Side-chain substitutions in a minibinder against a CdiI immunity protein domain

The target is the CdiI immunity protein domain-containing protein of Roseimicrobium gellanilyticum.

Target sequence: MPRNMLTFRKDRWQGNGWPSIDIDPAEARYFPRLLAHLIATYGAAPTSVVETLDGYIADLTLLGTEVQVLLDTWTFSFAMPDESVRDRLLAELEQLPAEYFEDAASFSSDCFEAKFRRLAD

Starting binder sequence: DDDDDDDDDGGRYFRIAVLFMFRFLKEIASSDELAERAEEIADAFLDGEDRKKVVDKYLDLTEEIAEAKGRPPKDFRIQQHQYVRELRKKLEQ

Co-folded model of the target and the binder:
């Protein structure tokens, strides 16, 4: 069982120039946990989730901005056009306990986790 | 949201998303050989090949296309995600 503590890094998506938060490691189990956190903490409103061959793409809104979340075998990142929201989210993610995303029981949205569990194999 | 059609729609949307991923690779392929290989892997996926094996082949092909273009393979993953997202949104309209 790999023990991973997520790390967060400020970056910017090349294609659309959106301020981003890049996340390591890119492991599928963290995708639904990130979404659950964003929903619970910021009232995020998911508008679509697309399963792909090796990952997920999600659209949501939070704090008055559009957010896109992507995960695949190599990449885990989310981005939004509002740089101040990106900076706030990054700072607040960095304040979370180091093992915050490691405890699956803390993310008790069975509906979300069941829909995304297939990615973790 | 207990509609069996959601599970079936999830399966249909998943297959469509995967086919868009292979269409993306064919569009950026630098040679007919690489484009043909994308088609072969997509056919294997449709024929029920193990998903993990299909992923490995997809990523190997992405690396080969990126090498032929002299660019990092990750550059094409963000482009691929946007390509799939835009096509999927058109289907939902």

None of these binders has been made or assayed, and all structures and binding effects are computed predictions.

Mutant 1. The substitution p.Phe45Pro replaces a ring in the binder's second helix that rests against target Leu53. Put simply, the binder is predicted to hold the target far less tightly. Pro45 makes no lasting contact, and binder Phe14 and Arg51 both lose touch with target Thr52. Proline lacks a backbone amide hydrogen, so it may distort the helix as well as remove hydrophobic bulk. The starting design remains the parent sequence.

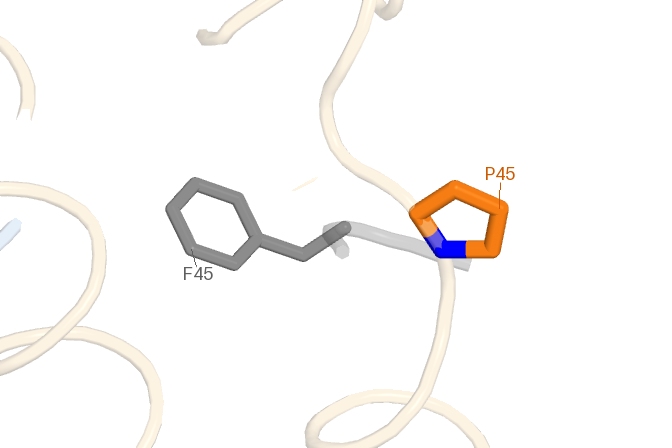
The p.Phe45Pro site, with the old binder laid onto the new pose, the old side chain gray and the new orange; target residues, blue in close-ups, are too distant to appear. Dashes in these pictures mark polar contacts in a single prediction; some don't hold up in repeat predictions, and the text doesn't count them.

Mutant 2. This mutant combines p.Met21Glu and p.Phe45Arg. Binder Met21, in the first helix, touches target Thr52 and Leu53, and Phe45 touches the same leucine. With the pair, predicted binding weakens greatly. Glu21 hydrogen-bonds to the target's Leu53 backbone, but Arg45 finds no stable partner, and binder Val18 loses its contact with Leu53. Two charges probably suit this hydrophobic pocket poorly, though their effects cannot be separated.

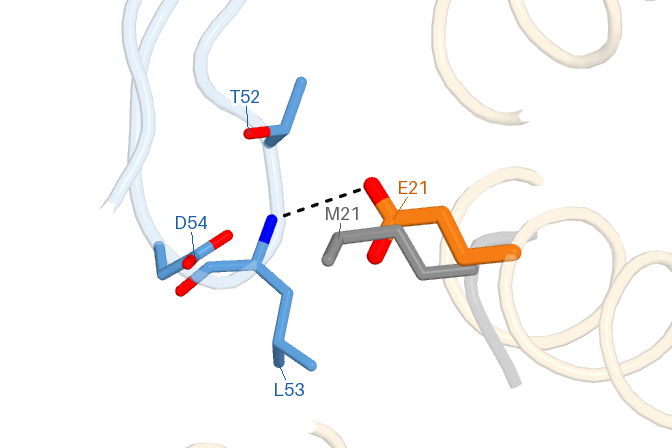
The p.Met21Glu site with target Thr52, Leu53 and Asp54.

Mutant 3. In the binder's first helix, p.Val18Ala shortens another neighbor of target Leu53. Under this substitution, modelled binding is worse. Ala18 still reaches the leucine, but with two fewer methyl groups it presumably fills the pocket less snugly. Binder Lys74 also comes near the like-charged target Arg9.

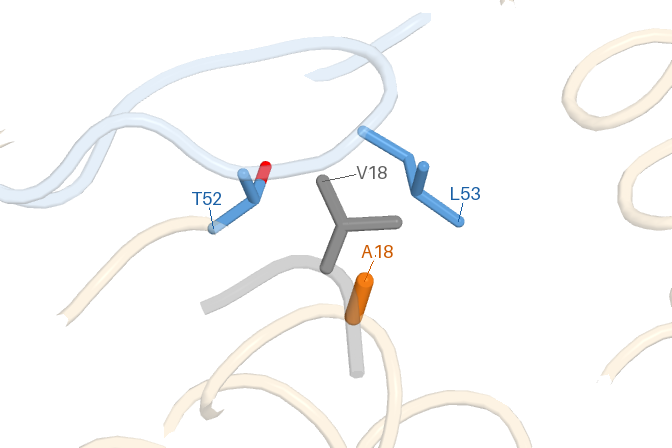
The p.Val18Ala site with target Thr52 and Leu53.

Mutant 4. The substitution p.Leu59Val alters a residue of the binder's third helix that lies against target Thr73 and Trp74. In simulations of the complex, the mutant binds about as favorably as the parent sequence. Val59 keeps both contacts, suggesting that a smaller hydrophobic group suffices here. The substitution is not retained.

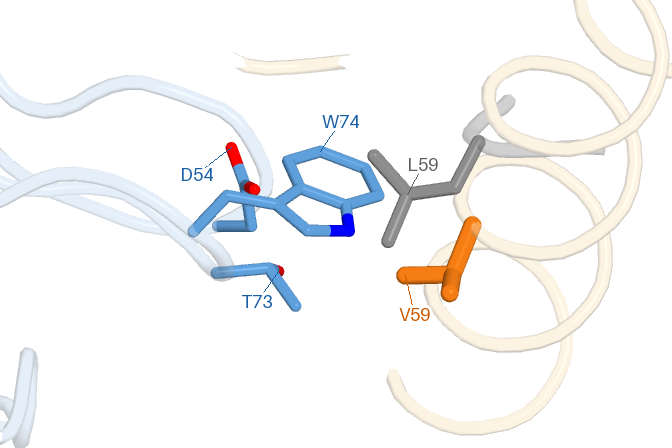
The p.Leu59Val site with target Asp54, Thr73 and Trp74.

Mutant 5. Also in the third helix, p.Tyr58Phe removes the hydroxyl from a binder ring that touches target Leu53. Predicted binding with this substitution improves. Phe58 keeps the contact, and binder Ile78 now meets target Leu70. A plausible reason is that the nonpolar ring surrounds the leucine without the cost of burying a hydroxyl. This mutant becomes the parent sequence.

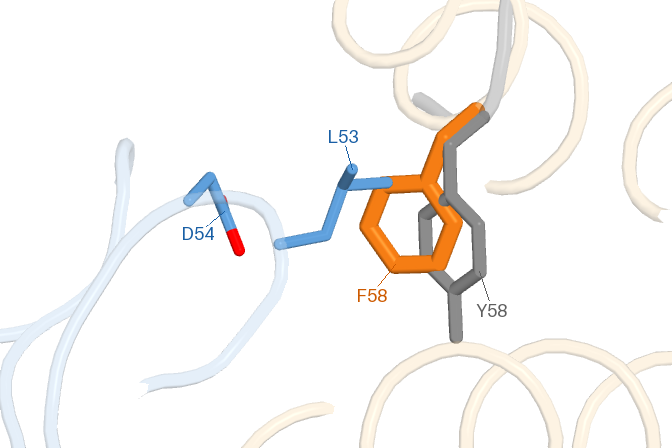
The p.Tyr58Phe site with target Leu53 and Asp54.

Mutant 6. Here p.Phe14Gln accompanies p.Arg77Asn. Binder Phe14, in the first helix, covers target Glu51, Thr52 and Leu53, while Arg77, in the fourth, forms salt bridges with target Asp54 and Asp72 and lies against Trp74. Put simply, the pair is expected to loosen binding considerably. Gln14 reaches only Glu51 of its former partners, and Asn77 offers a hydrogen bond to Asp72 in place of the salt bridges. Lost hydrophobic cover, lost charge pairing or both could be responsible.

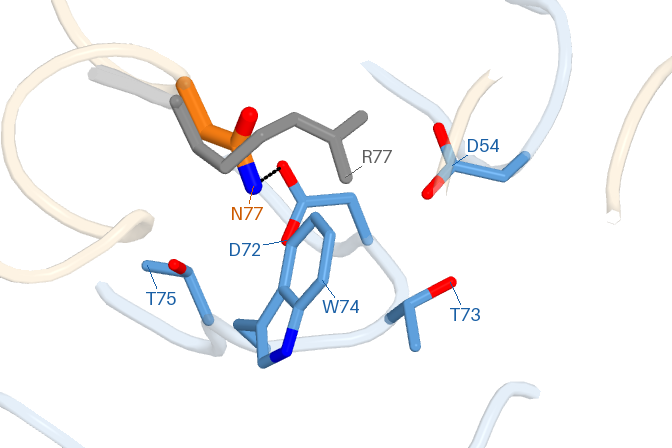
The p.Arg77Asn site with target Asp54, Asp72 and Trp74.

Mutant 7. The substitution p.Asp75Val changes a residue in the binder's fourth helix that has no persistent target contact. With it, computed binding holds about steady. Val75 only grazes target Gln14, apparently too lightly to matter, and the parent sequence is kept.

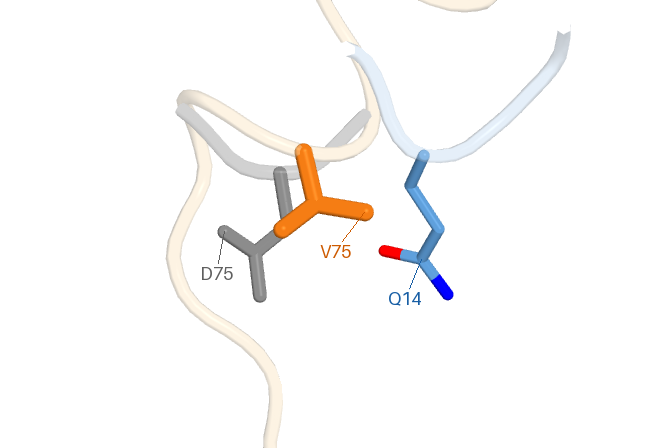
The p.Asp75Val site with target Gln14.

Mutant 8. This mutant pairs p.Phe14Tyr, at the binder ring covering target Glu51 through Leu53, with p.Val18Thr, also beside Leu53. Under the pair, predicted binding is essentially unaffected. Tyr14 preserves the ring's contacts, and Thr18 touches the leucine and hydrogen-bonds to its backbone. Unlike alanine, threonine keeps valine's branched shape, so size may matter more at position 18 than strict hydrophobicity. Neither substitution is carried forward.

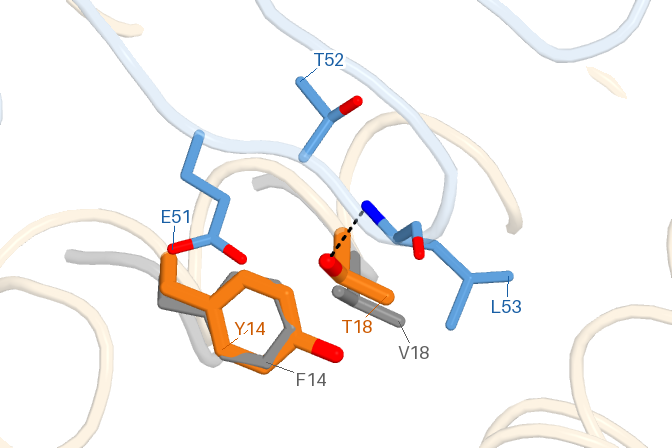
The p.Phe14Tyr and p.Val18Thr sites with target Glu51, Thr52 and Leu53.

Mutant 9. The substitutions are p.Arg51Gln and p.His81Tyr. Binder Arg51, in the third helix, pairs with target Glu51 and hydrogen-bonds to the backbone of Thr52 and Leu53. Binder His81, in the fourth, sits against target Ile57 and Leu70 and hydrogen-bonds to Asp72. In simulations, the mutant binds far less favorably than the parent sequence. Gln51 merely brushes the target's Leu53, and Tyr81 retains only Ile57. Glutamine lacks arginine's charge and reach, and tyrosine may be too large for the histidine's niche, but neither is tested alone.

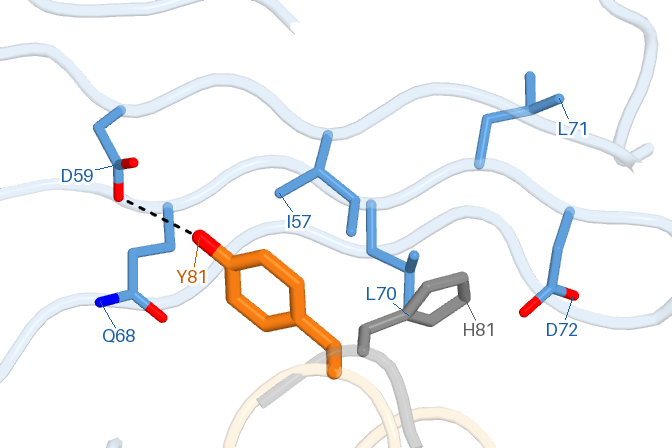
The p.His81Tyr site with target Ile57, Leu70 and Asp72.

Mutant 10. Here p.Phe14Asn replaces the binder ring over target Glu51 through Leu53, and p.Arg77Lys replaces the partner of target Asp54 and Asp72. Modelled binding with the pair worsens sharply. Lys77 keeps both salt bridges and the contact with target Trp74, whereas Asn14 scarcely reaches target Glu51. This points toward the missing ring, although lysine may also be an imperfect stand-in for arginine.

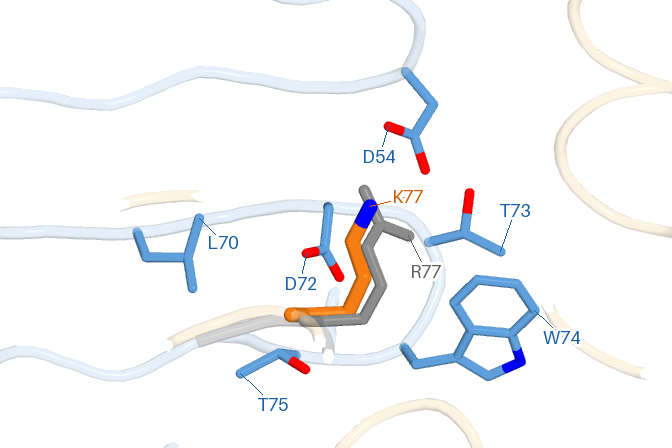
The p.Arg77Lys site with target Asp54, Asp72 and Trp74.

Mutant 11. Both p.Pro73Ala and p.Arg85Ile fall in the binder's fourth helix. Pro73 touches target Trp74, and Arg85 lies against target Gln68 and forms salt bridges with Asp59 and Glu66. Put simply, the mutant is predicted to stick about as well as before. Ala73 still meets the tryptophan, Ile85 contacts target Ile57 and Asp59, and binder Lys89 now pairs with Asp59. These contacts may offset the lost salt bridges. The parent sequence stands.

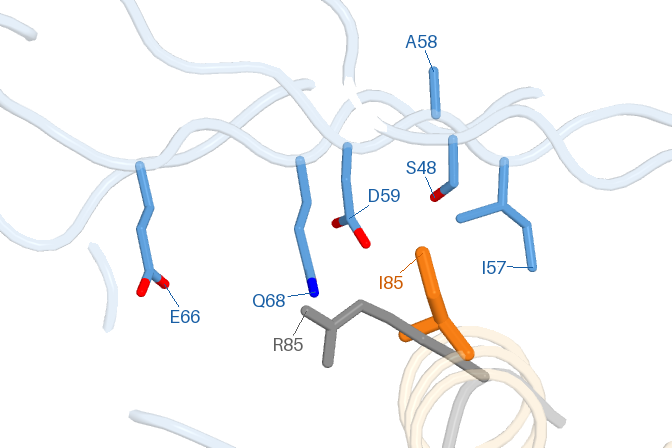
The p.Arg85Ile site with target Ile57, Asp59, Glu66 and Gln68.

Mutant 12. This mutant combines p.Pro73Ile, at the binder proline beside target Trp74, with p.Asp75Glu, where the aspartate has no regular partner. With the pair, predicted binding improves. Ile73 rests on the tryptophan, Glu75 extends to target Gln14, and binder Gln82 gains contact with target Trp13. Isoleucine may offer more hydrophobic surface than proline or alanine, and glutamate more reach than aspartate or valine, but neither can be credited alone. Both enter the parent sequence.

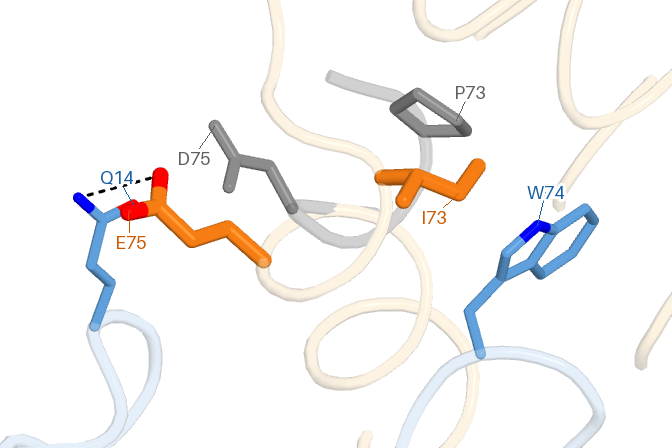
The p.Pro73Ile and p.Asp75Glu sites with target Gln14 and Trp74.

Mutant 13. The substitution p.Arg77Glu reverses the charge of the binder residue that bridges target Asp54 and Asp72 beside Trp74. Under it, computed binding is far worse. No reliable bound arrangement emerges, so new contacts cannot be described. Repulsion between the glutamate and the two aspartates is the likely cause.

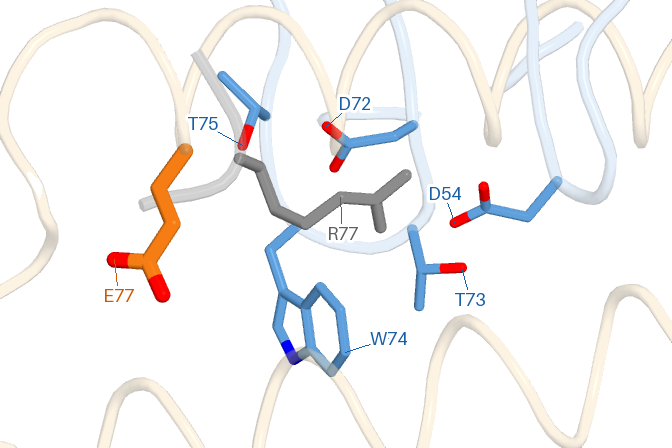
The p.Arg77Glu mutant laid onto the parent's pose, with target Asp54, Asp72 and Trp74.

Mutant 14. Here p.Asp3Ser changes the binder's N-terminal tail, which has no lasting hold on the target, and p.Glu63Gln changes a third-helix neighbor of target Trp74. In simulations, the mutant binds about as favorably as the parent sequence. Ser3 stays unengaged and Gln63 still touches the tryptophan, suggesting that this contact does not need a charge. Neither is kept.

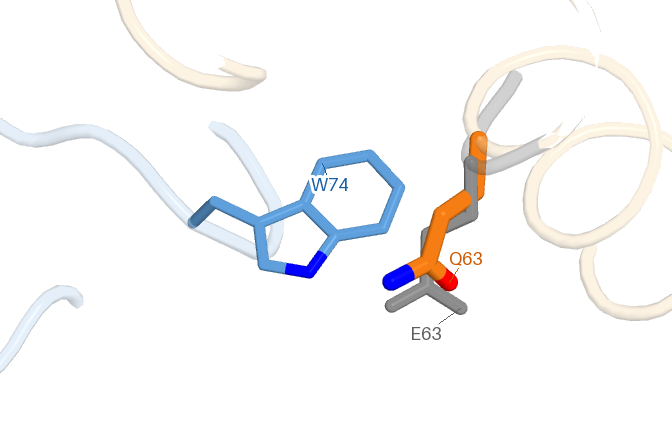
The p.Glu63Gln site with target Trp74.

Mutant 15. The substitution p.Met21Gln, at the binder methionine against target Thr52 and Leu53, comes with p.Glu75Asn, at the glutamate touching target Gln14. Predicted binding with the pair holds roughly level. Gln21 touches the threonine and hydrogen-bonds to the leucine's backbone, while Asn75 has only a faint contact with Gln14. Position 21 thus seems to accept a neutral polar group, and Glu75 appears not to be essential. The parent sequence is unchanged.

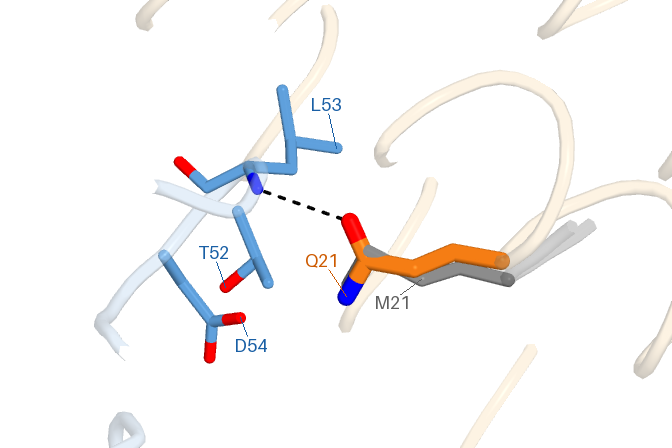
The p.Met21Gln site with target Thr52, Leu53 and Asp54.

Mutant 16. The substitution p.Asp1Asn neutralizes the binder's first side chain, which has no stable target contact. Put simply, the binder is expected to stick much as before. Asn1 is equally unengaged, probably explaining the lack of effect, and is not retained.

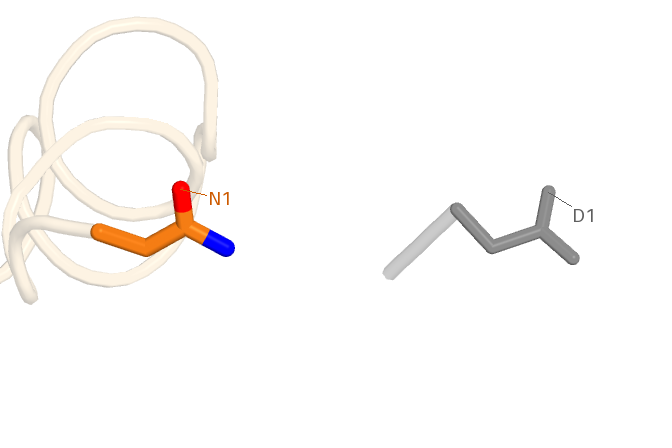
The p.Asp1Asn site, with the old binder laid onto the new pose and no target residue near enough to draw.

Mutant 17. This mutant joins p.Asp1Asn to p.Asp9Glu, both at binder tail positions without a consistent target partner. With the pair, modelled binding stays about the same. Neither new residue engages the target, so the tail seems to contribute little directly. Neither is adopted.

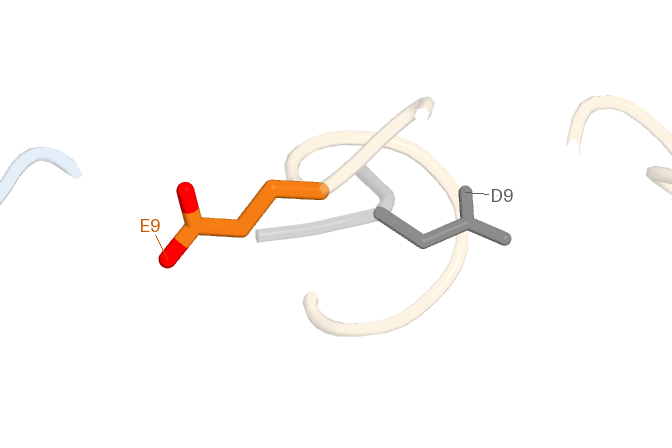
The p.Asp9Glu site, with no target residue near enough to draw.

The best design overall is mutant 12, which carries p.Tyr58Phe, p.Pro73Ile and p.Asp75Glu. Its interface is modelled with confidence, and it is predicted to bind far better than the starting design.

Final binder sequence: DDDDDDDDDGGRYFRIAVLFMFRFLKEIASSDELAERAEEIADAFLDGEDRKKVVDKFLDLTEEIAEAKGRPIKEFRIQQHQYVRELRKKLEQ

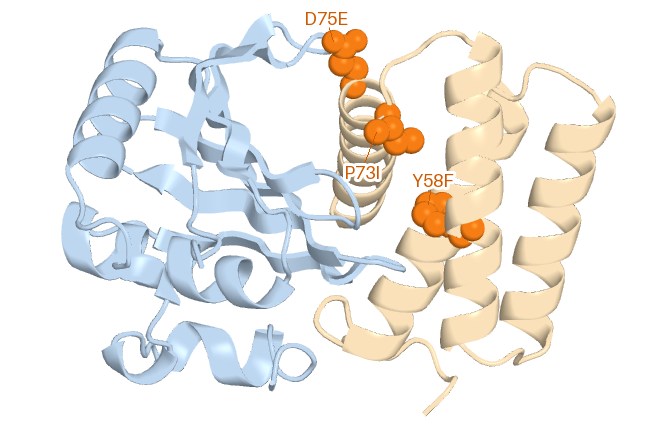
The final complex, with the target pale blue, the binder pale orange and the side chains that differ from the start as orange spheres.

The predictions favor a close-fitting, largely hydrophobic pocket around target Leu53, lined by binder Phe14, Val18, Met21, Phe22, Val54, Val55 and Phe58. They suggest an aromatic ring at position 14, a branched side chain at 18, and phenylalanine over tyrosine at 58. Binder Phe45 is best left in place, perhaps as support for the pocket, since it makes no steady target contact in the final model. Target Trp74 is a second anchor, met by binder Leu59, Thr62, Glu63, Ile73 and Arg77, with some latitude at 59 and 63.

Around these anchors, the models favor positive charge facing the target's acids, with binder Arg77 at Asp54 and Asp72 and binder Arg51 at Glu51. Binder His81, which hydrogen-bonds to target Asp72, also appears worth keeping, although the evidence for it and Arg51 is joint. Binder positions 75 and 85 and the tail look more permissive. The predictions argue against an acid at 77, proline at 45 and alanine at 18, and, less directly, against amide side chains at 14 or new charges in the pocket around target Leu53.